# Mutations in a minibinder against a Flavobacteriaceae NarL/FixJ response regulator

The starting design was a 67-residue minibinder with two helices and two strands, modelled against a NarL/FixJ family DNA-binding response regulator from Flavobacteriaceae. All structures and binding outcomes described here were computed, not measured.

Target sequence: MFKKVLVAEDMDSINQAVSIVLKDLGITKVAHSQYCDQAWLMAKKALQDKNPFDLLICDLSFKQDFRDEKIKSGQELISILKKEDPNLKVIVNSIEDHPQTVKDLWTSGNIDAYVCKDRSGLKDLKQAIISLSKGLNYNSPSIEKALKQKNLLSLNNFEISIVQCLSHGYTQEEIEKELKSKNIKPSSRSAIEKRLKELREEFNANTNPHLIGIMKDLKLI

Starting design: SRRELRRIQRRLFREVRPIMAEVKRLLAAGDDETARALIREAKARARSEGFVLIGTASGYIFPLLRQ

Predicted complex (target, then binder):
């Protein structure tokens, strides 16, 4: 379980709720910062003192300090802190659920969990902390679902359709009819056979049933 | 190319699948330290190929790492 947690959050009510979750998990060394520059200084000092934070719980948006702040967002703060301490685990705790923002954070390689601030947000935050302590990642359920849809490397509609039809037991004639009824191009039987051969080669599958098994394992279908 | 990226991602999935199965077994047995070490190795392997391994309790995926 984490021993020293930094909470970067500008809302007092959210900080109070996060503190309750951390207390319930037996975590007593907790620092709070309402500003990105302050959070950075705290983390940097802890690292210099050889007593670093092992978990950051960070919002994405912060109110402005009336002095010129150099770090203007939670995303920028996270990037800087992970560069300085790659062992730091990071939970995003945010109302933001826009798919591109979520994708950018995950594909940066800088976060370990994404928790939405919603009605289940504190339950999800607790589960995120537990999961991270075991080496797993965590996403709130809506984020998890969105990421699986966006992990489409990158069967196109034609490829997905022919593989799904095969998984349901369709013959190639039935696949051709299905594609034509849906106006999916190409739809010819020769195009279907050619693409299935290419998919088998690409995924190193010996047979169409083997290809289907691989595709399901990859969550492509 | 898209096809080459799919080949790499598929290979990562095949290599990581037995590792993640063992991670689940180790976590169920309470051996969190060994599970964390295996997950760290799997993440490093994905990263060396330009992918991020996201491994949750419900499954795992390999999005392309942004440069």

The binder's first helix formed salt bridges from Arg6 to target Glu159 and Glu202, while its second lay against target Lys134 to Leu136. In the first strand, Ile54 rested on target Trp106 and Asn137, and the Gly55 backbone hydrogen-bonded to that asparagine. Later residues reached target Glu144, Leu147 and Thr107. Each design was compared with its parent, the best design up to that point.

(1) The I39L, G55V, S58T, G59S design was predicted to bind far less tightly than the parent. Previously, Ile39 had touched target Gly135 and Leu136, Gly55 had bonded to target Asn137, and Ser58 to target Glu144. No reliable placement emerged, so the cause remained unclear.

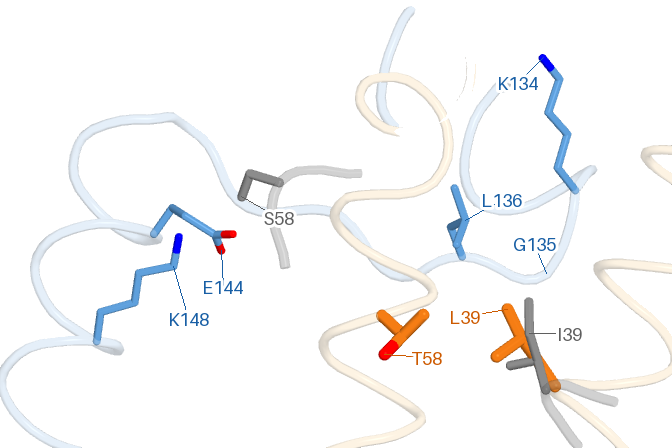
S58T and I39L overlaid on the parent's pose near target Gly135, Leu136 and Glu144, with old side chains gray, new ones orange and target residues blue. Here and below, any dashes link polar atoms that lie close in one sampled model; the discussion ignores those that don't recur across predictions.

(2) The predicted effect of R36K and G55L on affinity was beneficial. Leu55 kept the backbone bonds to target Asn137 and added nonpolar contact with target Leu136, a plausible source of the gain. In the second helix, Lys36 still met target Ser133 and Lys134, though not Gly135. Both mutations were carried forward.

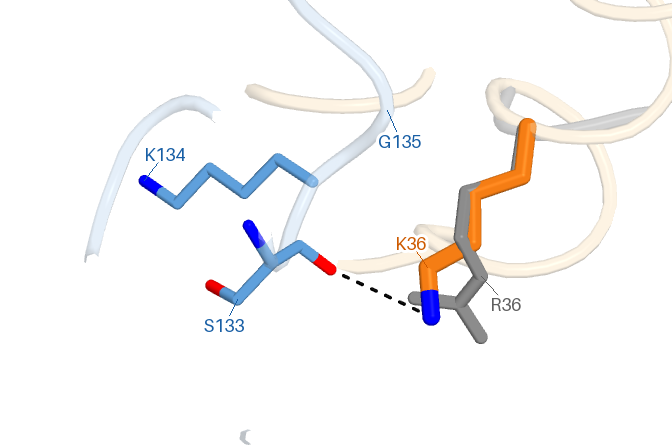
R36K beside target Ser133, Lys134 and Gly135, with the parent overlaid on the new pose.

(3) As a variant of the parent, V52I with A57L was a much weaker predicted binder. Val52 had leaned on target Thr107, whereas loop residue Ala57 had no stable partner. The extra bulk may have been hard to accommodate, but no dependable pose confirmed this.

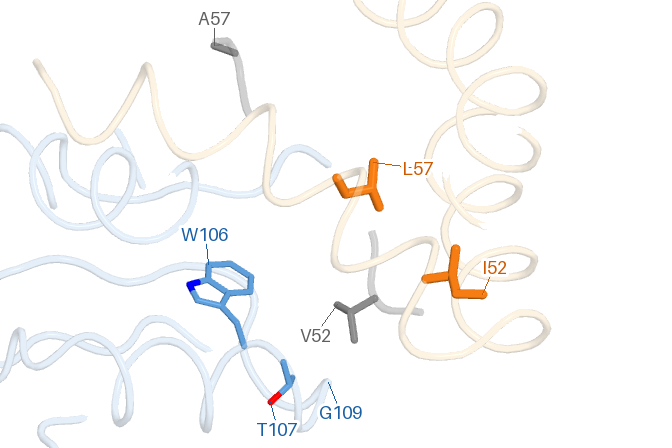
V52I and A57L overlaid on the parent's pose near target Trp106, Thr107 and Gly109.

(4) The I54Y, G59E design was expected to bind far less tightly. Tyr54 still met target Trp106 and Asn137, and Glu59 found no partner. Contacts elsewhere with target Leu136, Leu147 and Asp104 disappeared, suggesting that the larger ring or the loss of glycine unsettled the strands.

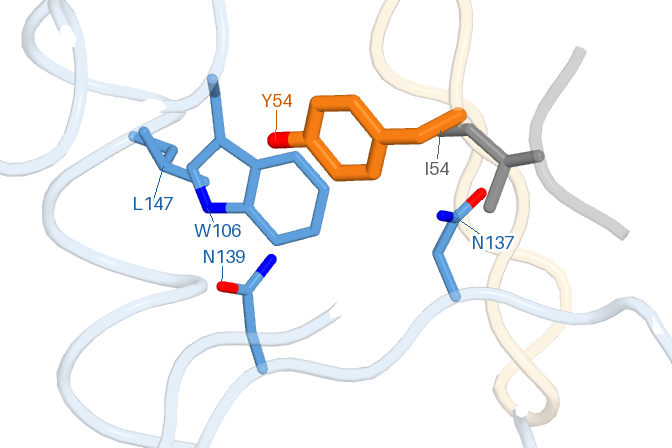
I54Y among target Trp106, Asn137, Asn139 and Leu147.

(5) The computed effect of L55P and L64A was detrimental. Pro55 kept the backbone pairing with target Asn137 but lost the other hydrogen bond to it, consistent with proline's lack of an amide hydrogen. Its contact with target Leu136 also went. Binder position 64 only grazed target Thr107 before and after.

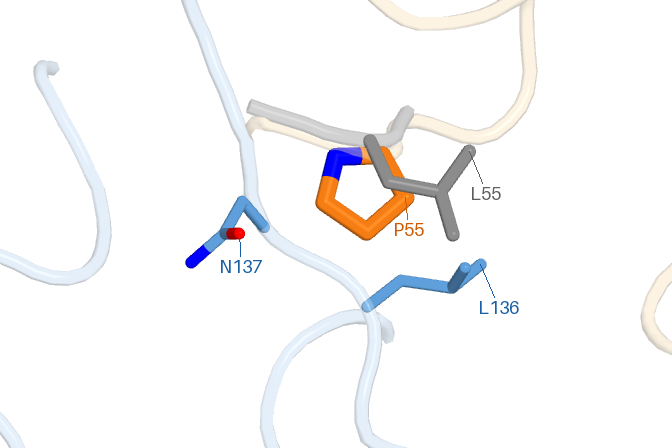
L55P beside target Leu136 and Asn137, with the parent overlaid on the new pose.

(6) I39L with I54D gave a much weaker predicted binder. Ile39 had touched target Gly135, and Ile54 had covered target Trp106. A carboxylate would probably suit that aromatic surface poorly, but the design could not be placed reliably, and I39L may have contributed.

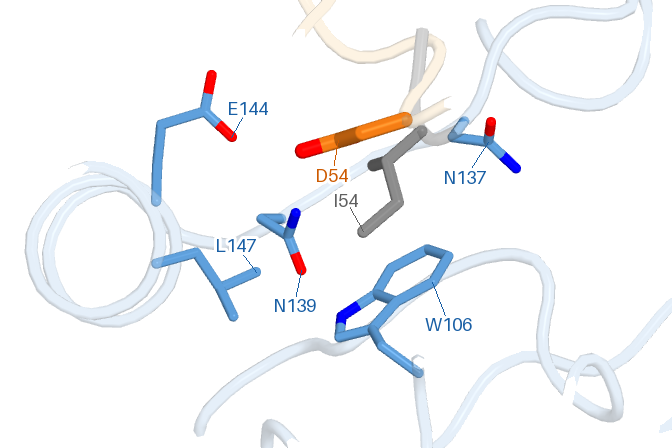
I54D overlaid on the parent's pose near target Trp106, Asn137 and Glu144.

(7) The R2I, T56Y, G59W, I61Q design was modelled as binding far less tightly. It replaced Arg2, Thr56 and Ile61, which had engaged target Glu159, Glu144 and Leu147 respectively, and put a bulky ring in place of glycine. Without a trustworthy pose, these effects could not be separated.

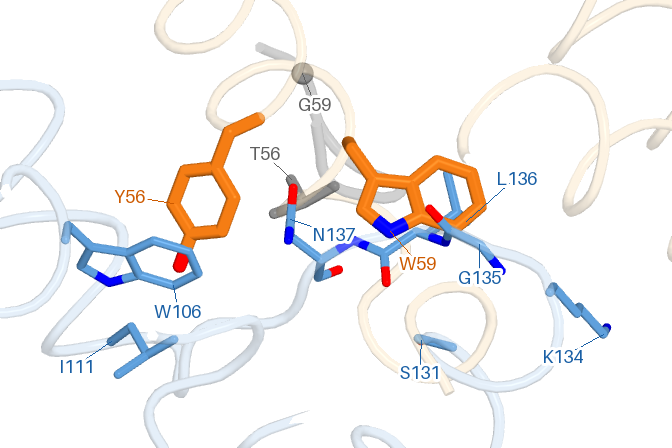
T56Y and G59W overlaid on the parent's pose near target Trp106, Leu136 and Asn137.

(8) The expected effect of R2E and Y60S was beneficial, and this design became the parent. Glu2 gave up the salt bridge to target Glu159, while second-strand Ser60, unlike the tyrosine, hydrogen-bonded to target Glu144. The pose shifted: binder Thr56 and Ser58 lost their bonds to that glutamate, Arg10 paired with target Glu159, and Met20 and Ile39 replaced Leu55 against target Leu136. The gain may have reflected this wider rearrangement.

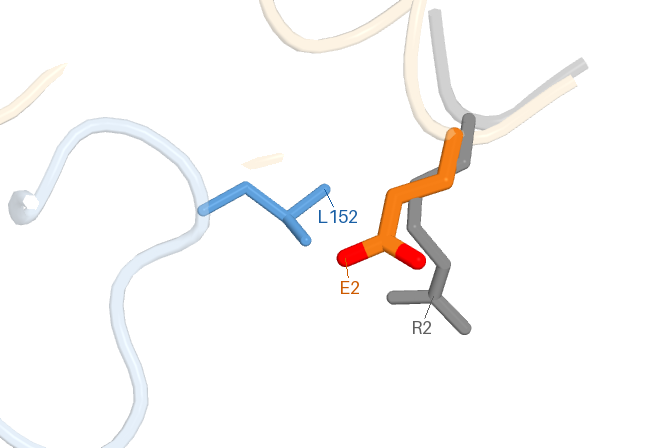
R2E near target Leu152, with the parent overlaid on the new pose.

(9) Q9I with L55W made a weaker predicted binder than the new parent. In the first helix, Ile9 could not supply glutamine's hydrogen bond to the target Leu153 backbone. Trp55 reached target Leu136, but Met20 left it, and Lys36 lost its bond to target Ser133. These losses perhaps outweighed the added packing.

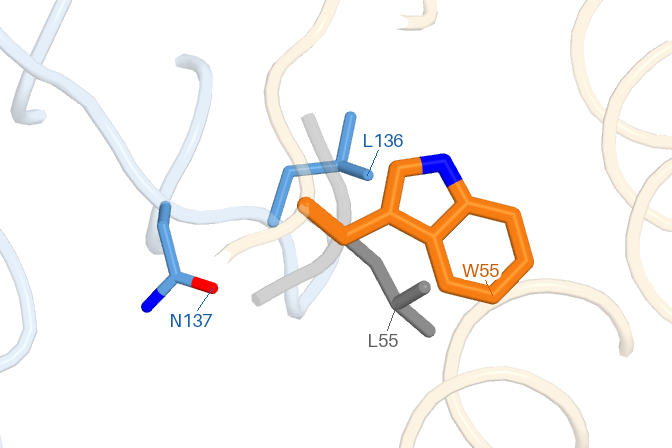
L55W beside target Leu136 and Asn137.

(10) The Q9R, F13R design was predicted to bind about as tightly as the parent, which was retained. Arg9 lost contact with target Leu152 and Leu153, and Arg13 exchanged target Leu153 and Leu218 for Glu201 and Glu202. A new salt bridge from Arg10 to target Glu198 may have helped offset the lost nonpolar contacts.

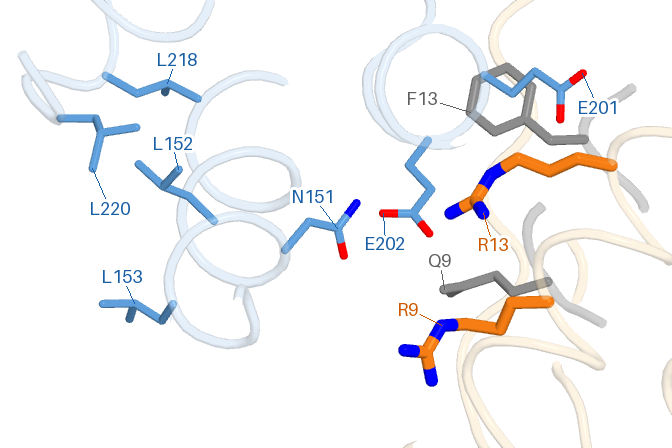
F13R and Q9R with target Leu152, Leu153, Glu201, Glu202 and Leu218.

(11) The modelled effect of S60F and L64F was detrimental. Phe60 traded serine's hydrogen bond for packing against target Glu144, Leu147 and Lys148, while binder Phe62 lost its hold on the two charged residues. Phe64 added contact with target Leu147. The rings may have competed for one surface.

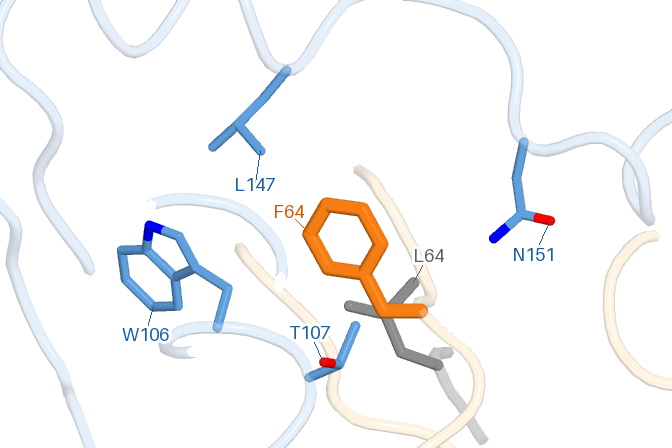
L64F among target Trp106, Thr107, Leu147 and Asn151.

(12) E2R, K36R, P63I and L64F together gave a predicted binder about as effective as the parent, and were not kept. Phe64 extended to target Lys103 and Trp106, Arg36 regained target Gly135, Ile63 brushed target Asn151, and Arg2 had no lasting partner. The contacts did not explain why the added packing brought no gain.

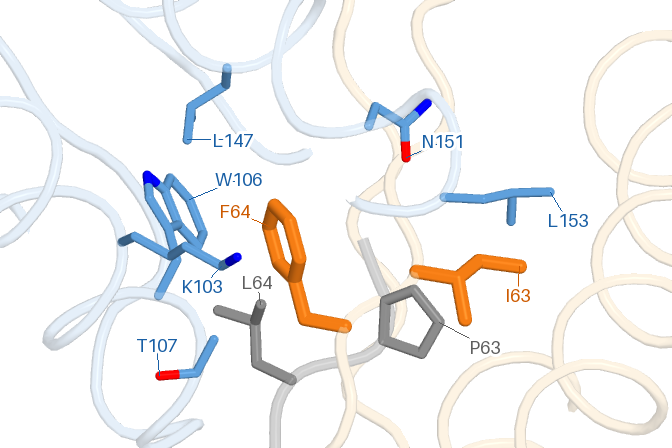
L64F and P63I near target Lys103, Trp106, Thr107 and Asn151.

(13) The R3K, K36R, L55I, F62Y design was expected to bind about as tightly as the parent, which again stood. Lys3 lost a salt bridge to target Glu198, whereas Ile55 reached target Leu136 and Tyr62 added a hydrogen bond to target Glu144. These conservative changes may have balanced out.

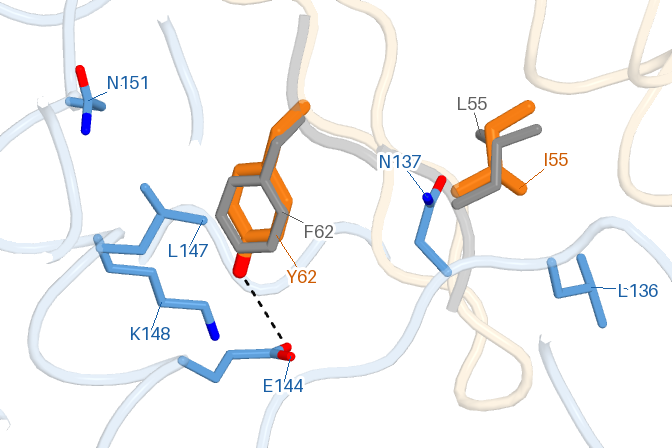
F62Y and L55I with target Leu136, Asn137, Glu144 and Leu147.

(14) The predicted effect of V16A, M20L, K24L and S58E was beneficial, and all four were carried forward. In the first helix, Ala16 stayed clear of the target, while Leu20 and Leu24 only skimmed target Leu136. Loop residue 58 moved from slight contact with target Glu144 to slight contact with Gln127 and Tyr138. Such marginal contacts did not account for the improvement.

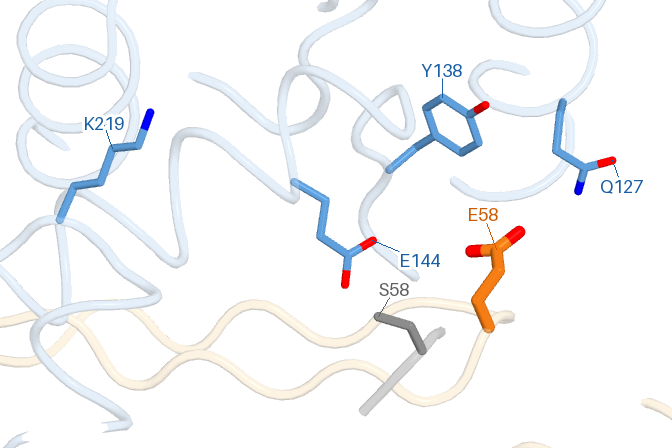
S58E near target Gln127, Tyr138, Glu144 and Lys219.

(15) As a variant of this parent, A28E, K43Q, P63V, L65P was a roughly equal predicted binder and was not adopted. In the second helix, Gln43 kept the hydrogen bond to target Asn137 but lost the one to Gly135. The other mutated positions had little or no target contact, which may explain their tolerance.

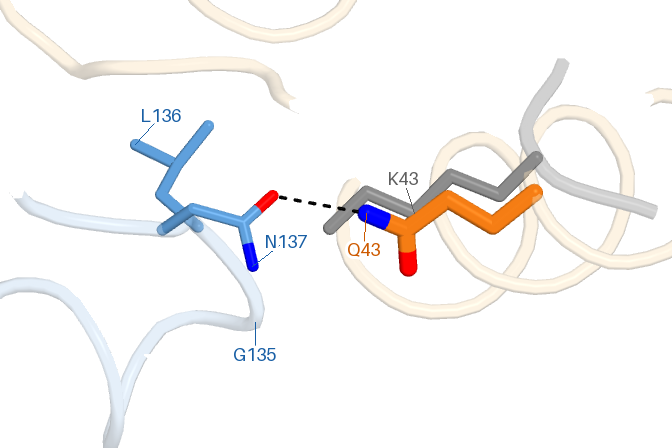
K43Q beside target Gly135, Leu136 and Asn137.

(16) The L55P, Q67R design was predicted to bind less tightly. Pro55 again lost a hydrogen bond to target Asn137. Terminal Arg67 kept the backbone pairing with target Thr107 but lacked glutamine's additional bond and packing there. Either loss could have mattered.

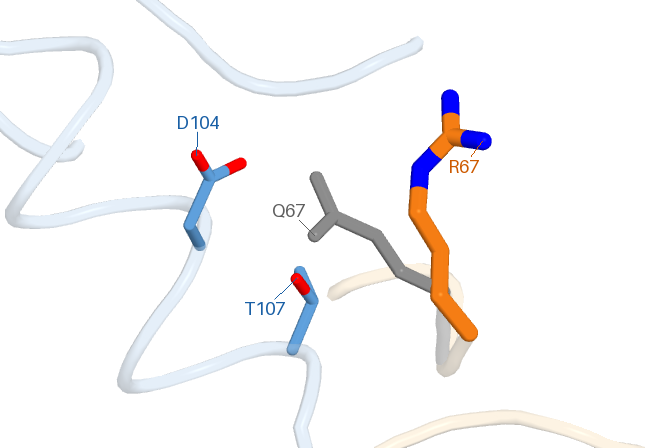
Q67R near target Asp104 and Thr107.

Design 14 was the best overall and was predicted to bind far better than the start, with a confidently modelled interface. It carried R2E, V16A, M20L, K24L, R36K, G55L, S58E and Y60S.

Final design: SERELRRIQRRLFREARPILAEVLRLLAAGDDETAKALIREAKARARSEGFVLILTAEGSIFPLLRQ

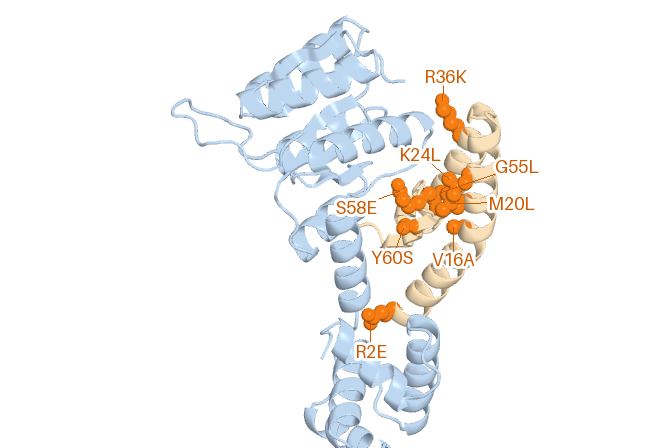
The final complex, with the target pale blue, the binder pale orange and side chains that differ from the start shown as orange spheres.

The predictions favored a binder strand paired with target Asn137, with aliphatic Ile54 against target Trp106 and a residue such as Leu55 that retained its backbone amide hydrogen. Nearby, nonpolar Leu27 and Ile39 covered target Leu136, while the donors Lys36 and Lys43 bonded to the target backbone. On the second strand, small polar Ser60 suited target Glu144, and hydrophobic Phe62 and Leu64 covered target Leu147. Gln67 held target Thr107, and Arg6 and Arg10 faced the target's acidic Glu159 and Glu202.

The predictions disfavored designs with proline at binder position 55, tyrosine or aspartate at 54, phenylalanine at 60, leucine at 39, or a replacement for Gly59. Valine and tryptophan at 55 also appeared only in poorer designs. Because mutations always came in groups, each of these preferences remained an inference.